User: The target is UPF0254 protein MmarC5_0742 from Methanococcus maripaludis.

Target sequence: MISVATAECFTHGKIGIKIHKMACGYRELEKDPNYGIINGNVFVMASMFLPSKKGIESILNVKLPEPDYVFKYSKAYTQENDILVAKMVANALKNKLKCNIAISSTAGVGKGAVCILTDNNEYVFTSDVYGDLIKGENILKRQTNGLNKSFDTFVEILKKEYGLK

Starting minibinder sequence: MDDELEEEIEELKKELKKKFGAKVDDIRDEDGKLAAISIKSKTMVFYIAKNKDGKFEIYDAQPFNKKDKKEFKEALKIGEKIVEKLNK

Co-folded model of the target and the binder:
Amino acid sequence: MISVATAECFTHGKIGIKIHKMACGYRELEKDPNYGIINGNVFVMASMFLPSKKGIESILNVKLPEPDYVFKYSKAYTQENDILVAKMVANALKNKLKCNIAISSTAGVGKGAVCILTDNNEYVFTSDVYGDLIKGENILKRQTNGLNKSFDTFVEILKKEYGLK
Amino acid sequence: MDDELEEEIEELKKELKKKFGAKVDDIRDEDGKLAAISIKSKTMVFYIAKNKDGKFEIYDAQPFNKKDKKEFKEALKIGEKIVEKLNK
Repeated sequence: MISVATAECFTHGKIGIKIHKMACGYRELEKDPNYGIINGNVFVMASMFLPSKKGIESILNVKLPEPDYVFKYSKAYTQENDILVAKMVANALKNKLKCNIAISSTAGVGKGAVCILTDNNEYVFTSDVYGDLIKGENILKRQTNGLNKSFDTFVEILKKEYGLK
Repeated sequence: MDDELEEEIEELKKELKKKFGAKVDDIRDEDGKLAAISIKSKTMVFYIAKNKDGKFEIYDAQPFNKKDKKEFKEALKIGEKIVEKLNK
């Protein structure tokens, strides 16, 4: 059984929750074409919503760069630093929990970044939606796109790397 | 950055790849300017990134296991040389 953990900012823990519901056989998801790939094959160890630098550093024992922007209690970065931070968080998560697949997400100003880290590969990508956490632009659209793209990418990784169908 | 310094940095990246089996990835901004370097092997990961003053420094995660500590310290020494050259 493939173990998964998530440490999510802009997707609010929803990537891990969606995976968990299918992994546990929630009946409302039985018609999802990906249900059979996930159900019985995947185990979610933790799905975490970690919006703050302090929370991430304390829980995952990692030191993150200073945020490019201050947004209340949340961290916010540029596009390039979102990519860096997504890699840092996924690697720290996998090292701490020893899961097979670690997923991180973060988005400040730009398209954000998601990292899916397996035992063999590191997949880094962005959403398709430019958003700006500071100006409050496209926040929900970026979140929804990022969630869907991350989930679809996760399923493709299960098929490609783990041979699931 | 001058061509000689860039070549010295590339040689240090090659040393990380060869000695530690590390994958070394540059992260660049939209203008193509270096923002960070990610260094990862089977035993360790660390990063070179800008602080708030615009200077590069090492942002490390721990070695993956306690037994990897010596190898990790050796790789960090090479990382520090890269940082010194980037900040010139």

All structures and changes in binding here come from prediction, not measurement.

What happens when the binder takes two substitutions, isoleucine 27 to leucine and aspartate 60 to tryptophan?

Advisor: The pair is predicted to be very harmful. Ile27, on the binder's first strand, lies against the target's helical residues Glu80, Ile83, Leu84 and Lys87, while the binder's loop residue Asp60 only grazes target Lys63. The new design has no reliable placement on the target. Leucine's different branching may fit the helix poorly, or tryptophan may be too bulky, but the effects cannot be separated. The starting sequence remains the working design.

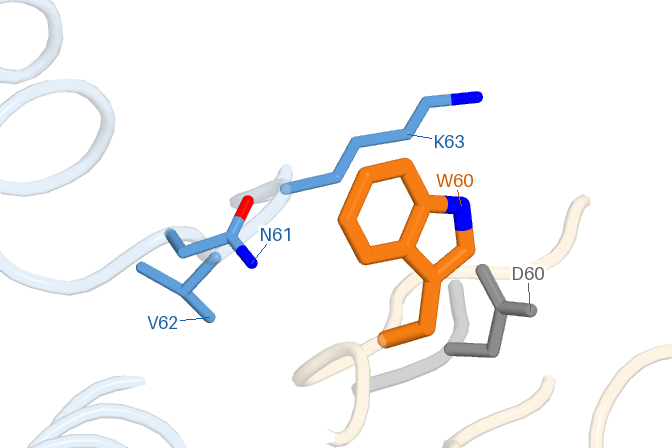
Aspartate 60 to tryptophan is shown near target Asn61, Val62 and Lys63, with the old side chain gray, the new one orange and the target's residues blue. The close-ups each come from a single predicted structure, whose polar contacts are dashed; a bond that most other predictions lack is treated as absent in the text.

User: What about isoleucine 27 to lysine with alanine 35 to histidine?

Advisor: This design is also predicted to be very harmful to binding, and it is dropped. Ala35, on the binder's second strand, rests against target Glu80, as Ile27 does. With both replaced, no dependable complex emerges. A charged lysine may suit the surface around target Ile83 and Leu84 badly, and histidine may crowd Glu80.

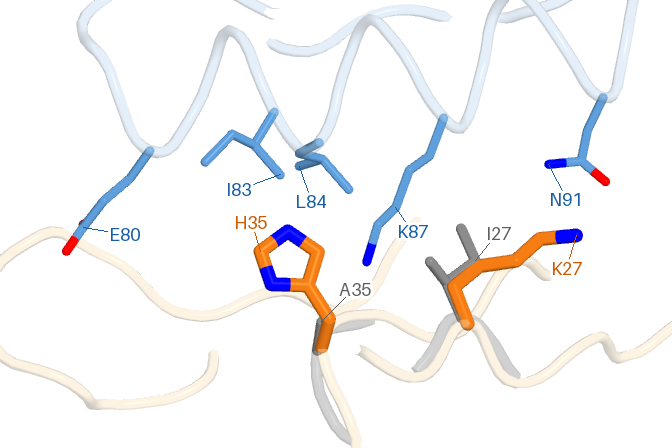
Isoleucine 27 to lysine and alanine 35 to histidine appear with target Glu80, Ile83, Leu84, Lys87 and Asn91, the old binder overlaid on the new pose.

User: How does lysine 40 to serine fare alongside tyrosine 59 to valine?

Advisor: Together they are predicted to be severely harmful. The binder's Lys40, on the second strand, hydrogen-bonds to target Asn91, and its Tyr59, on the fourth, covers target Leu64 and Pro65. Both replacements are shorter and may fail to reach those partners, though the resulting complex is too uncertain to show this. Neither is kept.

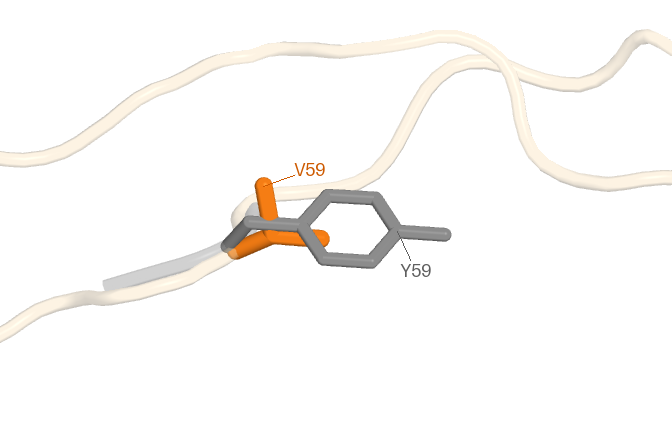
Tyrosine 59 to valine is shown with the old binder superposed on the new pose and no target residue near enough to draw.

User: And phenylalanine 46 to leucine alone?

Advisor: The prediction is that it is very harmful, so Phe46 stays. This residue on the binder's third strand has no consistent contact with the target, yet with leucine the binder has no clear docking position. The contacts do not explain the result. The ring may support the binder's own fold.

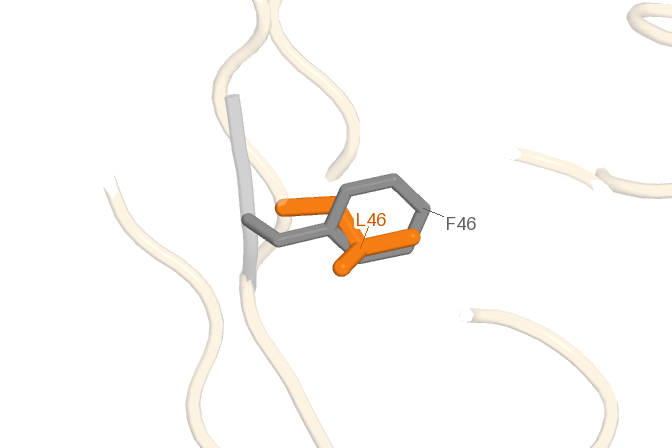
Phenylalanine 46 to leucine is shown with the old binder laid over the new pose and no target residue within drawing range.

User: What do lysine 23 to glutamine and lysine 40 to arginine do?

Advisor: They are predicted to be very helpful, and both enter the working design. Binder position 23, on the first strand, makes no lasting target contact before or after. Arg40 keeps lysine's hydrogen bond to target Asn91 and now leans on target Leu117. Its broad, flat guanidinium group can donate hydrogen bonds while covering a nonpolar neighbour, which may account for the gain, although neither substitution is tested alone. The gain comes despite binder Tyr47 and Phe64 losing hydrogen bonds to target Lys87 and Lys98, respectively.

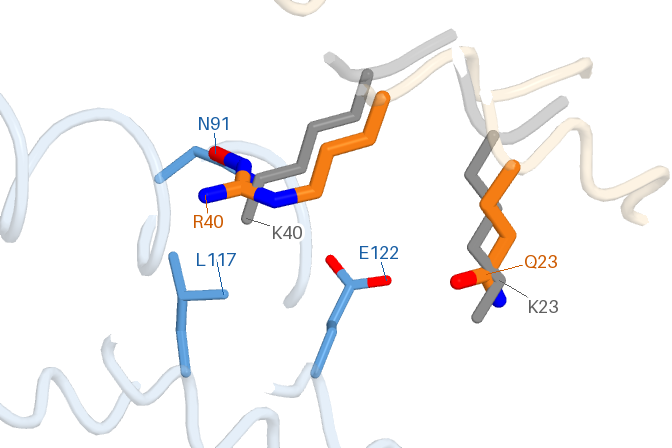
Lysine 40 to arginine and lysine 23 to glutamine are shown with target Asn91, Leu117 and Glu122.

User: What comes of aspartate 29 to lysine plus alanine 36 to tyrosine?

Advisor: Against the updated working design, the combination is predicted to be highly harmful and is discarded. The binder's loop residue Asp29 touches target Glu80 despite their like charges, and its second-strand Ala36 sits against target Leu84. Lysine might seem a natural partner for Glu80, but this design yields no trustworthy bound arrangement. Tyrosine may not fit in alanine's space, or Asp29 may matter more than its charge suggests.

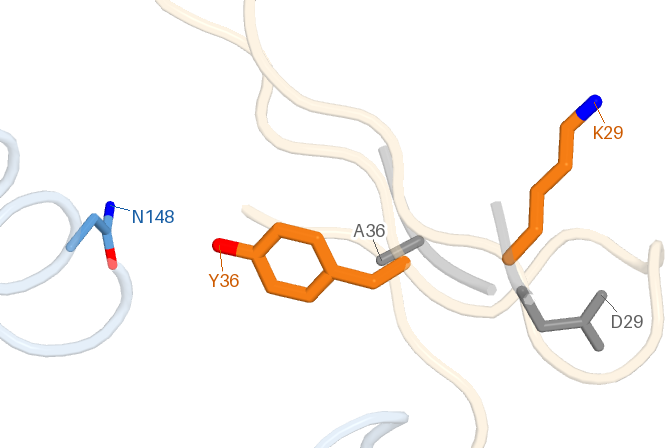
Aspartate 29 to lysine and alanine 36 to tyrosine appear with target Asn148, the old binder overlaid on the new pose.

User: Suppose the only substitution is alanine 36 to methionine?

Advisor: That is predicted to be very harmful too. Alanine's methyl group meets target Leu84, whereas with methionine the binder cannot be placed with any certainty. Since even a flexible, nonpolar side chain fares badly, space is probably tight, which also fits the design containing tyrosine here. Ala36 is retained.

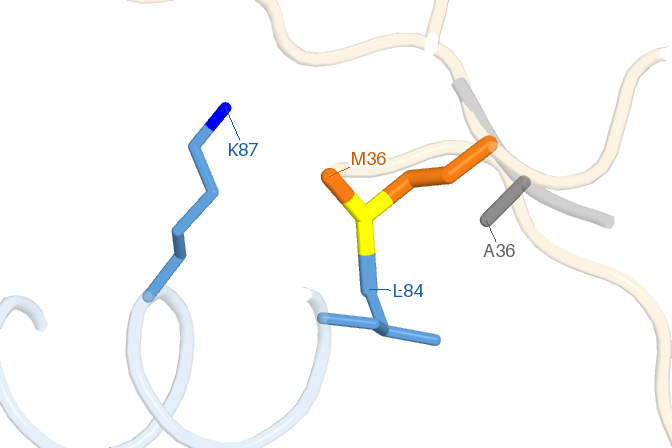
Alanine 36 to methionine is shown beside target Leu84 and Lys87.

User: And aspartate 29 to tyrosine by itself?

Advisor: A strongly harmful effect is predicted, so Asp29 remains. Tyrosine removes the negative charge next to target Glu80 but leaves no convincing binding mode. Both designs that relieve this apparent repulsion by replacing Asp29 therefore lose. The contacts offer no explanation, though aspartate may help shape the binder's loop, as it often does in turns.

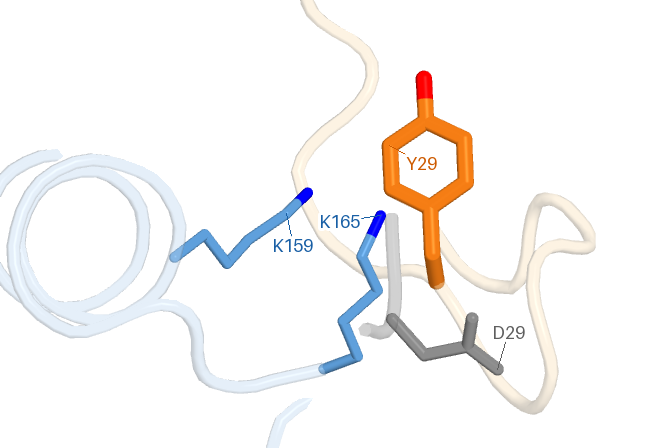
Aspartate 29 to tyrosine appears with target Lys159 and Lys165, the old binder superposed on the new pose.

User: How about isoleucine 27 to histidine?

Advisor: It is predicted to be harmful, and the working design keeps Ile27. Histidine hydrogen-bonds to target Glu80 and still touches Leu84, but gives up isoleucine's packing against Ile83 and Lys87. Elsewhere, binder Gln62 gains a hydrogen bond to target Asn95, binder Arg40 reaches target Glu122, and binder Asp29 loses contact with Glu80. Broad nonpolar coverage of this helix seems worth more than the new polar contacts.

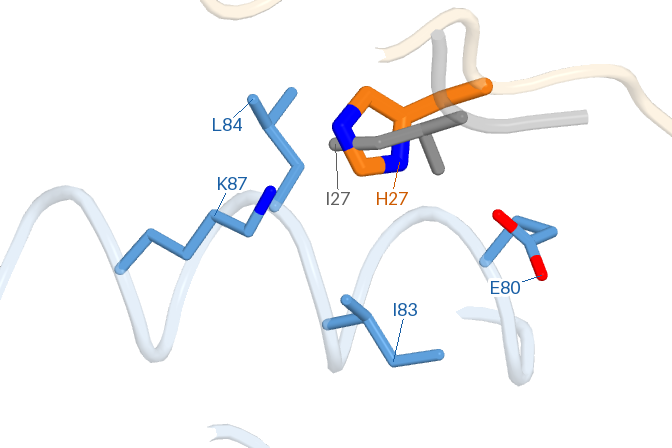
Isoleucine 27 to histidine is shown with target Glu80, Ile83, Leu84 and Lys87.

User: What is the effect of tyrosine 47 to glutamine?

Advisor: The substitution is predicted to be severely harmful and is not adopted. From the binder's third strand, Tyr47 lies across target Leu84 and Met88. With glutamine, the bound position becomes uncertain. A smaller, polar amide probably cannot replace an aromatic ring on this hydrophobic patch.

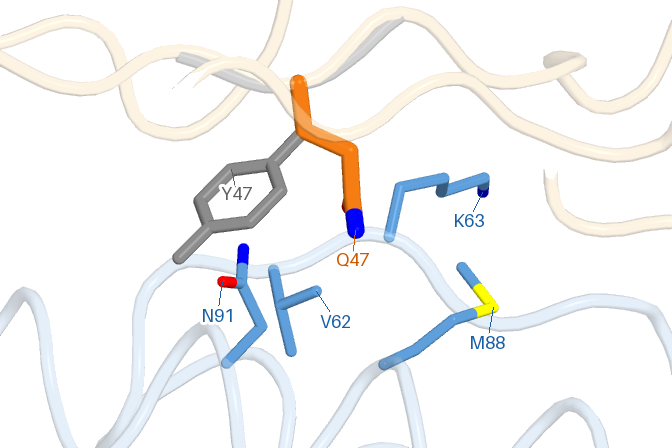
Tyrosine 47 to glutamine appears with target Val62, Lys63, Met88 and Asn91, the old binder laid over the new pose.

User: What about lysine 52 to leucine?

Advisor: Leucine here is predicted to be harmful, so Lys52 stays. Either side chain touches target Glu66 from this binder loop, but only lysine complements its negative charge, a plausible reason for the loss. Binder Tyr59 also loses contact with target Lys63. New hydrogen bonds, from binder Lys42 to target Asn120 and from binder Tyr47 to the backbone of target Lys87, apparently do not compensate.

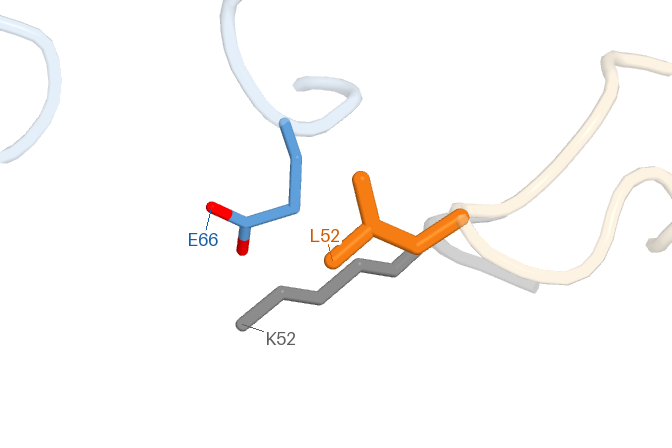
Lysine 52 to leucine is shown next to target Glu66.

User: How does glutamine 62 to arginine turn out?

Advisor: It is predicted to be helpful, and Arg62 joins the working design. In this binder loop, glutamine only brushes target Asn61 and Asn95, while arginine forms a hydrogen bond to the backbone of Asn61. Its greater length probably brings a donor within reach of the target's loop.

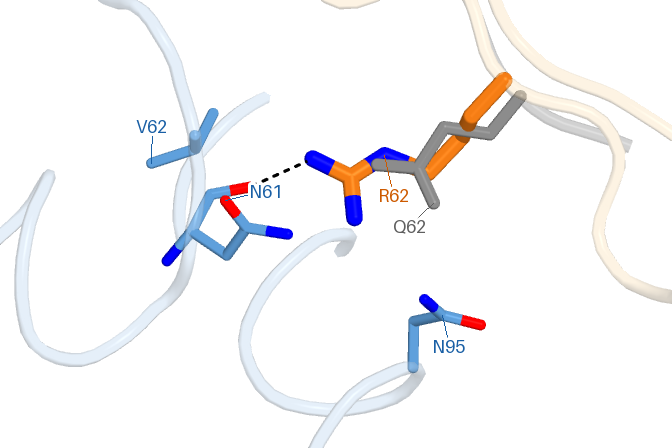
Glutamine 62 to arginine is shown with target Asn61, Val62 and Asn95.

User: What if arginine 40 to serine is combined with arginine 62 to glutamine?

Advisor: This pairing is predicted to be very harmful, and both arginines are kept. Binder Ser40 loses the contacts with target Asn91 and Leu117, and binder Gln62 loses the bond to target Asn61. The binder's Ile27 and Ala35 also part from target Ile83 and Glu80, respectively, although its Tyr47 gains hydrogen bonds. Restoring glutamine merely undoes a moderate gain, so the larger loss suggests that serine adds harm of its own, consistent with the earlier design containing Ser40.

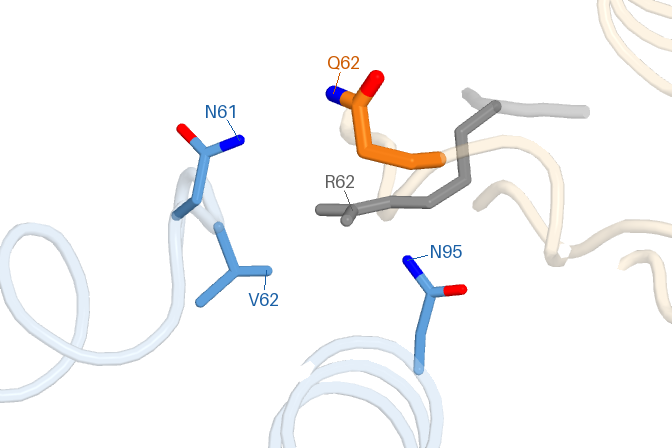
Arginine 62 to glutamine is shown with target Asn61, Val62 and Asn95.

User: And aspartate 60 to asparagine?

Advisor: This one is predicted to be helpful and is carried forward. The binder's Asp60 rests on target Val62, whereas Asn60 lies against target Lys63 and hydrogen-bonds to its backbone. Asparagine is about the same size but is uncharged and can donate a hydrogen bond, which may suit that stretch of backbone better. Binder Tyr47 also regains its bond to the backbone of target Lys87, while binder Tyr59 loses contact with target Leu64.

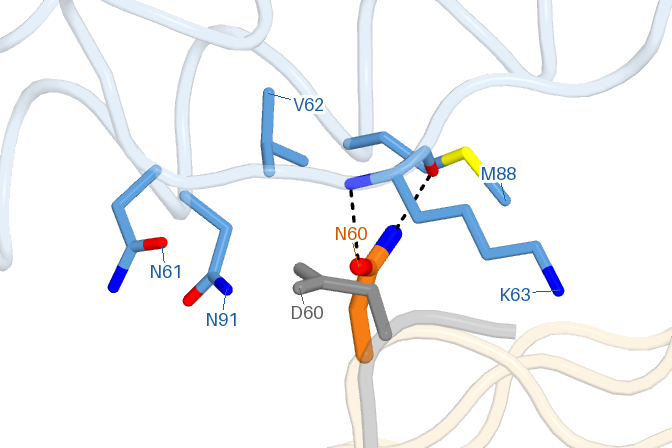
Aspartate 60 to asparagine is shown with target Asn61, Val62, Lys63, Met88 and Asn91.

User: Which design is best overall?

Advisor: The best combines lysine 23 to glutamine, lysine 40 to arginine, aspartate 60 to asparagine and glutamine 62 to arginine. Together they are predicted to be very helpful relative to the start, and the interface is modelled with confidence.

Final sequence: MDDELEEEIEELKKELKKKFGAQVDDIRDEDGKLAAISIRSKTMVFYIAKNKDGKFEIYNARPFNKKDKKEFKEALKIGEKIVEKLNK

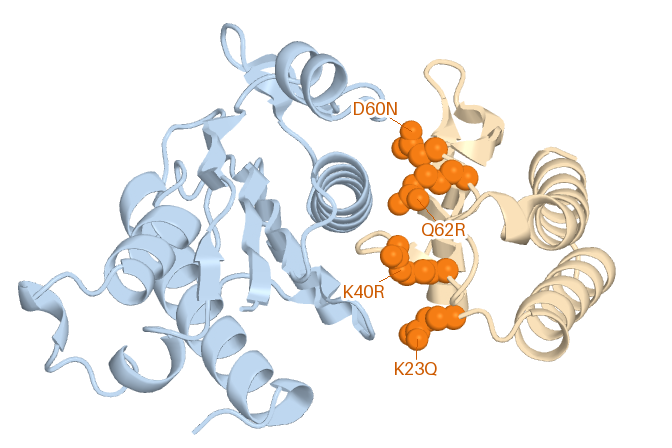
The whole final complex is shown with the target pale blue, the binder pale orange and the side chains that differ from the start as orange spheres.

User: What does this target want from a binder?

Advisor: The predictions favor close nonpolar packing along the target helix from Glu80 to Met88. On the binder, that means branched Ile27, aromatic Tyr47 and small Ala36, with Ala35 alongside. Binder Asp25 adds a salt bridge to target Lys87, and binder Ser38 hydrogen-bonds to the same residue.

Around that patch, they favor hydrogen-bond donors of suitable reach. Binder Arg40 spans target Asn91 and Leu117, and neutral Asn60 meets the backbone of target Lys63. Binder Arg62 bonds to target Asn91 and Asn95 in the final model rather than Asn61, so its exact partner is less certain. On the target's loop, Lys63 pairs with binder Glu57, and Pro65 lies against binder Tyr59.

They disfavor bulk at binder position 36, polar replacements at 27 or 47, leucine at 52 and probably a short side chain at 40. They also favor keeping Asp29 and Phe46, even though one faces a like charge and the other makes no regular contact with the target.